The target was arsenate reductase (glutaredoxin) from Haloferacaceae: MVDYVKLGFVCVQNAGRSQMSVAFAKRERKERGLEDKVEVLTGGTHPADEVHPEVVEAMQEVGIDISTQEPQEVSTGELNECDVVATMGCSTLELDADVEVRDWALDDPHGQDMETVRAIRDEIEQRVTDLFDEYVSE

The starting antibody Fv, numbered sequentially along each of VH and VL, was: VH: EVQLVESGAEVKKPGSSVKVSCKASGGTFRPFVLSWVRQAPGQGLEWMGRIIIKFGTTRYAQKFQGRVTITADESTSTAYMELSSLRSEDTAVYYCAREVPLDNTFYIYYWGQGTTVTVSS VL: QSALTQPASVSGSLGQSVTISCTGTSSDVRRDAYVSWYQQHPGKAPNLMIYDTNRASGVSNRFSGSKSGNTASLTISGLQAEDEADYYCSSLLRSGDYVFGGGTKLTVL

All structures and effects on binding were computed rather than measured, and are best read as plausible estimates.

## Candidate 1: VH P31→L and VH F106→K

VH P31 lay against target Q60, while VH F106, in CDR-H3, covered target Q60, G63, I64 and D65. Their replacement by leucine and lysine was predicted to weaken binding greatly. The complex could not be modelled reliably. Putting a charge where an aromatic ring had covered the target's loop was a plausible cause, although the proline mutation may have contributed.

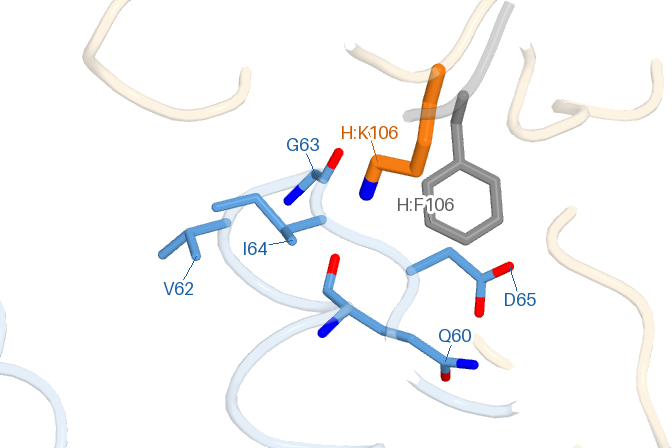
VH F106→K is overlaid on the earlier pose near target Q60 and V62 to D65, with the old side chain gray, the new one orange and target residues blue. Throughout, dashed lines are the polar contacts of just the one model drawn; only those that persist from model to model count as bonds in the text.

## Candidate 2: VH N104→D

VH N104 made a main-chain hydrogen bond with the backbone of target D65. Aspartate here was predicted to be neutral and was not kept. The bond survived, probably because it did not depend on the side-chain amide. Changes elsewhere may have offset one another: VH F106 replaced VH T105 in bonding to target G63, and VL R30 gained a salt bridge to target E125 as VL R31 let go of target E31.

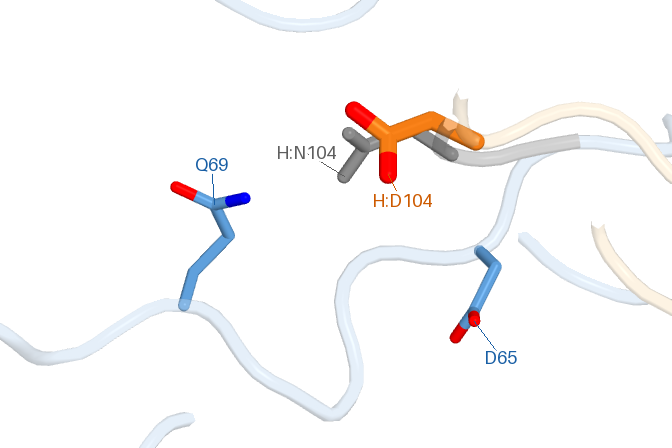
VH N104→D is shown with target D65 and Q69.

## Candidate 3: VH P31→S and VH F55→R

Serine replaced VH P31 beside target Q60, and arginine replaced VH F55, whose ring rested on target E57. This candidate was expected to be a much weaker binder. No dependable binding geometry emerged. Although arginine could in principle pair with glutamate, a flat ring may have suited this helix surface better. Its loss could not be separated from that of the rigid proline.

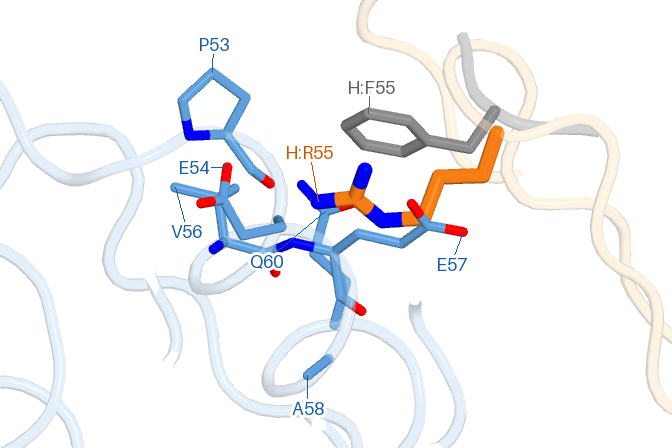
VH F55→R is overlaid on the earlier pose near target P53, E57 and Q60.

## Candidate 4: VH N104→F and VL R94→I

Hydrophobic residues replaced VH N104, the backbone partner of target D65, and VL R94, which lay along target R27 and formed a salt bridge with target E28. The pair was computed to be highly unfavorable. The Fv's placement became uncertain. Isoleucine could not have kept the salt bridge, and phenylalanine may have crowded the target's loop, but neither mutation was tested alone.

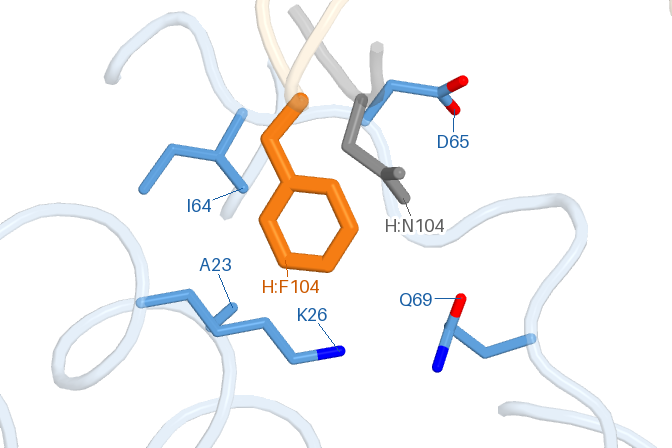
VH N104→F is shown with target K26, I64, D65 and Q69.

## Candidate 5: VH I52→R and VL R94→V

VH I52, which sat against target Q60 and E61, became arginine, and VL R94, beside target R27 and E28, became valine. The result was far inferior by the score, leaving the starting design as the running best. There was no trustworthy complex to inspect. The likely costs were the lost ion pair with target E28 and a long, charged side chain in a space suited to a compact one.

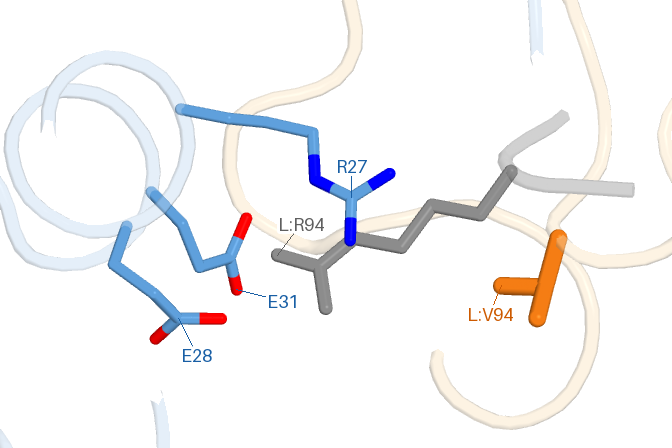
VL R94→V is overlaid on the earlier pose beside target R27, E28 and E31.

## Candidate 6: VH T105→I and VL R31→K

VH T105 hydrogen-bonded to the backbone of target G63. VL R31 touched target E31 and G33, bonding to the former through its main chain. Changing them to isoleucine and lysine was predicted to strengthen binding greatly, and this candidate became the running best.

VH I105 only grazed target G63 and I64, and VL K31 made no lasting contact, but their neighbours adjusted. VH F106 gained a backbone hydrogen bond with target G63, VL A33 and Y34 met target E31 and R27, and VL D32 no longer sat close to the similarly charged target E31. Better seating of the loops probably mattered more than direct contact by either new side chain, though the credit could not be divided.

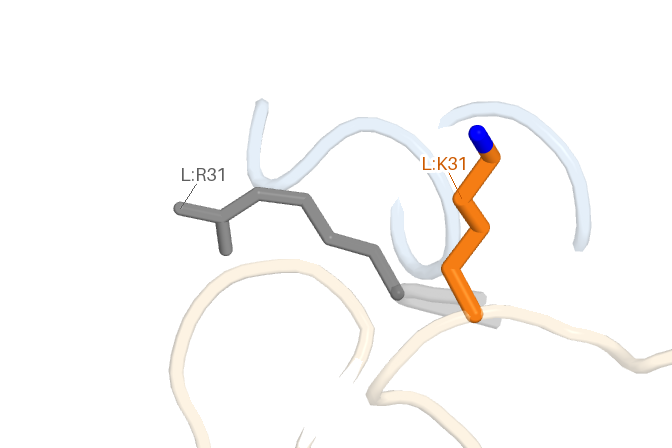
VL R31→K is shown with the old binder overlaid on the new pose and no target residue near enough to draw.

## Candidate 7: VL R30→Q and VL Y34→H

In the running best, VL R30 formed a salt bridge with target E31 but also lay against the positive target R27, while VL Y34 rested on target R27 and K30. Glutamine and histidine at these positions were predicted to be neutral together and were not carried forward. VL Q30 had no persistent partner, and VL H34 retained only target K30. Relief of repulsion may have balanced the lost contacts.

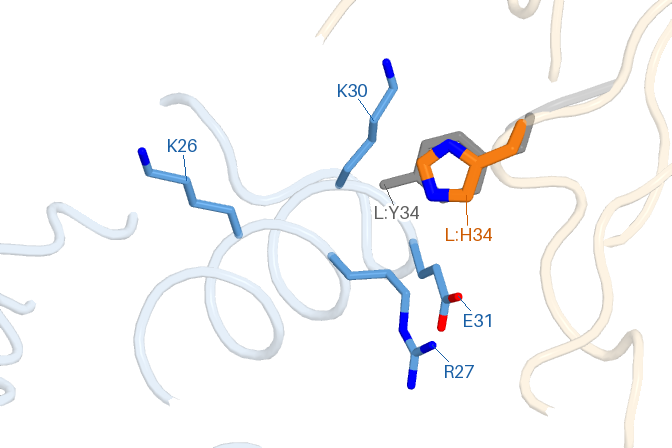
VL Y34→H is shown with target K26, R27, K30 and E31.

## Candidate 8: VH P101→F and VL Y34→E

Phenylalanine replaced VH P101, which touched target D65, and glutamate replaced the VL Y34 ring lying on target R27 and K30. The combination was predicted to be severely deleterious. With no well-defined complex, the cause remained uncertain. The proline may have held CDR-H3 in shape, and glutamate, despite its complementary charge, offered less surface than tyrosine to the long basic side chains.

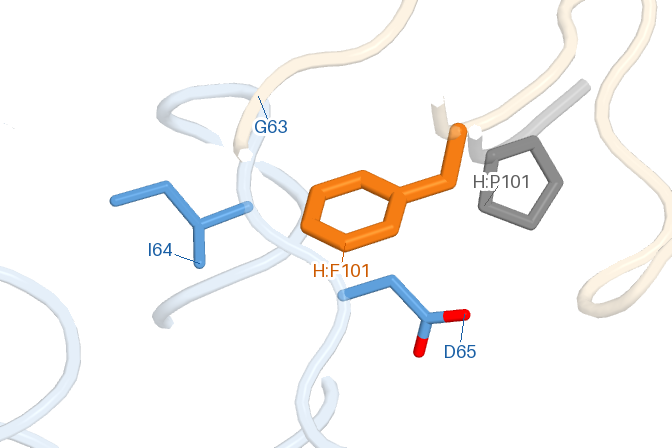
VH P101→F is shown with target G63, I64 and D65.

## Candidate 9: VH P31→S and VH I52→R

Serine replaced VH P31, now only brushing target Q60, D65 and S67, and arginine replaced VH I52, still seated on target Q60 and E61. A much weaker binder was expected. Again the Fv could not be placed with confidence. Both mutations had appeared in other strongly unfavorable pairs, consistent with disturbed loop shape or packing near target Q60, but neither had been isolated.

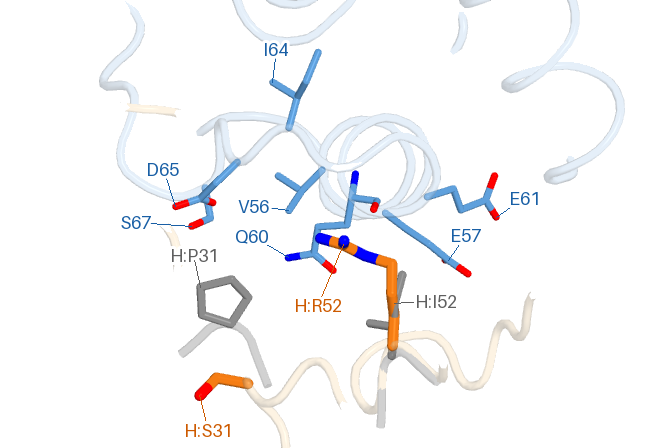
VH I52→R and VH P31→S are overlaid on the earlier pose near target E57, Q60, E61, D65 and S67.

## Candidate 10: VH I52→H and VL Y34→D

Histidine took the place of VH I52 against target Q60 and E61, and aspartate that of VL Y34 against target R27 and K30. This pair was computed to be unfavorable. VH H52 kept only target Q60, and VH T57 also lost its packing against target E61. VL D34 formed a salt bridge with target K30 but no longer reached target R27. The new ion pair apparently did not repay the lost packing, as often happens on surfaces where water competes for charges.

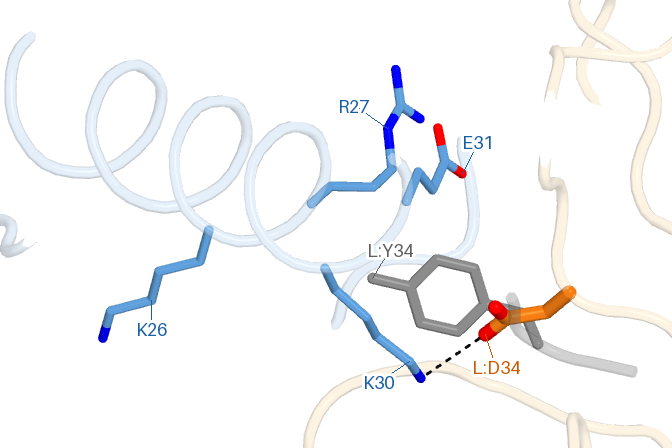
VL Y34→D is shown with target K26, R27, K30 and E31.

## Candidate 11: VL G96→W

VL G96, in CDR-L3, made only glancing contact with target E61 and V62. Tryptophan here, with no other mutation, was predicted to weaken binding sharply. The indole lay against target R27 and V62, but VL L92 lost target G63 and the CDR-L1 contacts were reshuffled. The bulky ring probably gained its contacts at its neighbours' expense, or the loop needed the backbone freedom of glycine.

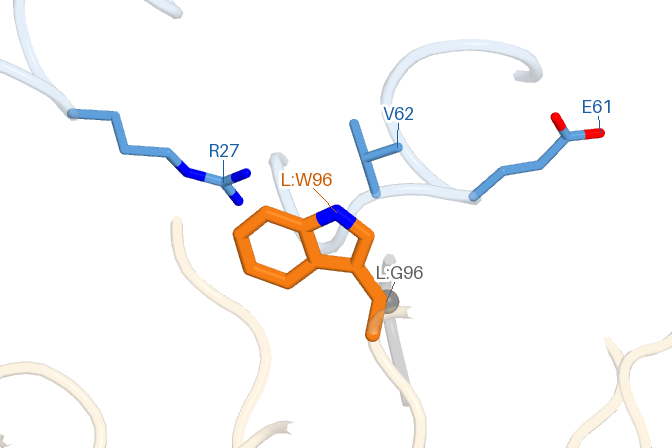
VL G96→W is shown with target R27, E61 and V62.

## Candidate 12: VL R30→E and VL G96→Y

Glutamate reversed the charge of VL R30, beside target R27 and E31, while tyrosine replaced VL G96 near target E61 and V62. The candidate was inferior by the score. VL Y96 touched target V62 and hydrogen-bonded to target E125, and VL E30 scarcely reached target E31. VL L92 again lost target G63, and VL R94 lost its salt bridge to target E28. As with tryptophan, a large ring seemed to unsettle CDR-L3, although the charge reversal may also have mattered.

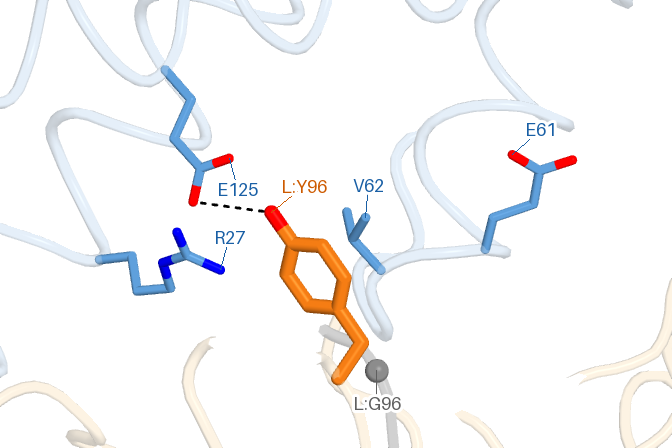
VL G96→Y is shown with target R27, E61, V62 and E125.

## Candidate 13: VH F106→V and VL S95→G

VH F106, spanning target Q60 and G63 to D65, became valine, and VL S95, lightly touching target E61 and V62, became glycine. Predicted binding was essentially unchanged, and neither mutation was kept. VH V106 preserved the loop contacts and the backbone bond to target G63, suggesting that a smaller nonpolar residue could serve. The Fv shifted, bringing VH V33 and R50 onto target Q60 while VH F55 and T57 lost interactions with target E57.

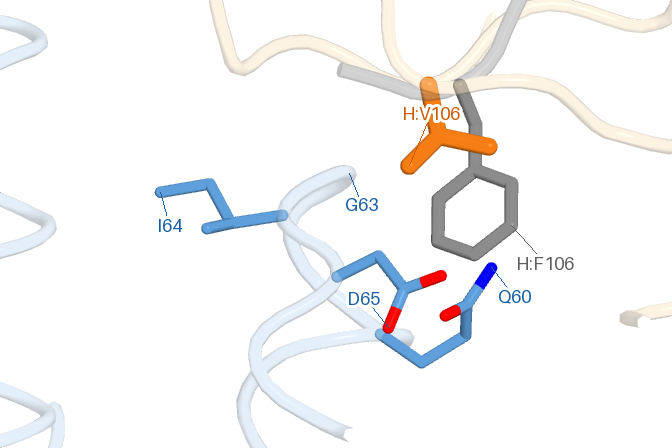
VH F106→V is shown with target Q60, G63, I64 and D65.

## Candidate 14: VL D32→I

VL D32 lay at the edge of the interface, just reaching target E31. Isoleucine here was predicted to be beneficial, and the candidate became the running best. VL I32 made no consistent contact with the target, while VL A33 gained target K30 and VL R30 lost its salt bridge to target E31. These contacts did not clearly explain the gain, but removing a negative charge near a glutamate may have helped.

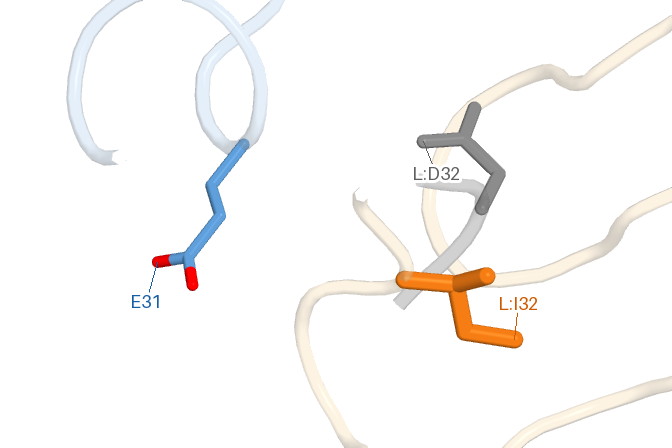
VL D32→I is shown with target E31.

## Candidate 15: VL K31→R and VL Y98→F

VL K31, by now resting on target E31, was returned to arginine, and VL Y98, which had no regular target partner, became phenylalanine. This candidate was expected to be a stronger binder, and both mutations were kept. VL R31 formed a salt bridge with target E28 and lay against target E31 and R32, despite the latter's positive charge. VL F98 still made no stable contact. The ion pair was the most visible explanation, although an indirect effect of the phenylalanine could not be excluded.

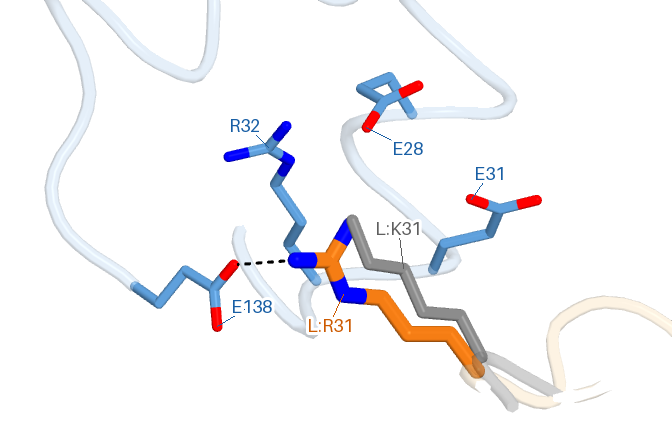
VL K31→R is shown with target E28, E31, R32 and E138.

## The resulting design and the target's preferences

Candidate 15 was the best overall: VH: EVQLVESGAEVKKPGSSVKVSCKASGGTFRPFVLSWVRQAPGQGLEWMGRIIIKFGTTRYAQKFQGRVTITADESTSTAYMELSSLRSEDTAVYYCAREVPLDNIFYIYYWGQGTTVTVSS VL: QSALTQPASVSGSLGQSVTISCTGTSSDVRRIAYVSWYQQHPGKAPNLMIYDTNRASGVSNRFSGSKSGNTASLTISGLQAEDEADYYCSSLLRSGDFVFGGGTKLTVL

It differed from the start by VH T105→I, VL D32→I and VL Y98→F. Its interface was modelled with confidence, and it was expected to be a much stronger binder than the starting Fv.

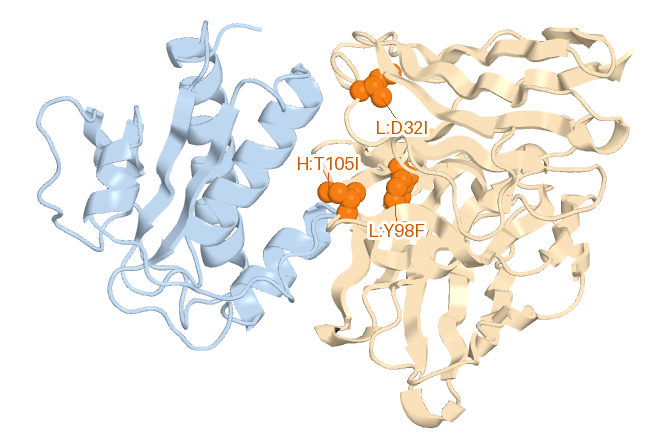
The whole final complex is shown with the target pale blue, the binder pale orange and side chains that differ from the start as orange spheres.

Along target E57 to D65, the predictions favored nonpolar packing and hydrogen bonds, despite the acidity of this stretch. VH I52, F55 and T57 met the helix with a branched side chain, a ring and a hydroxyl. VH P101 and VL L92 lay against the following loop, while VH N104 and F106 bonded to its backbone. Asparagine or aspartate served at VH 104, and phenylalanine or, in one paired test, valine at VH 106. Isoleucine at VH 105 was part of the largest gain.

On the charged helix from target R27 to R32, the preferred design had arginines at VL 31 and 94 for the glutamates, VL D52 paired with target K30, and a ring at VL 34 over the basic side chains. Isoleucine was favored over aspartate at VL 32.

The predictions argued most clearly against a bulky ring in place of VL G96. On evidence from paired mutations only, they also disfavored positive charges at VH 52, 55 and 106, acidic residues at VL 34, and the loss of VH P31, VH P101 or VL R94. New contacts tended not to be rewarded when they displaced existing packing.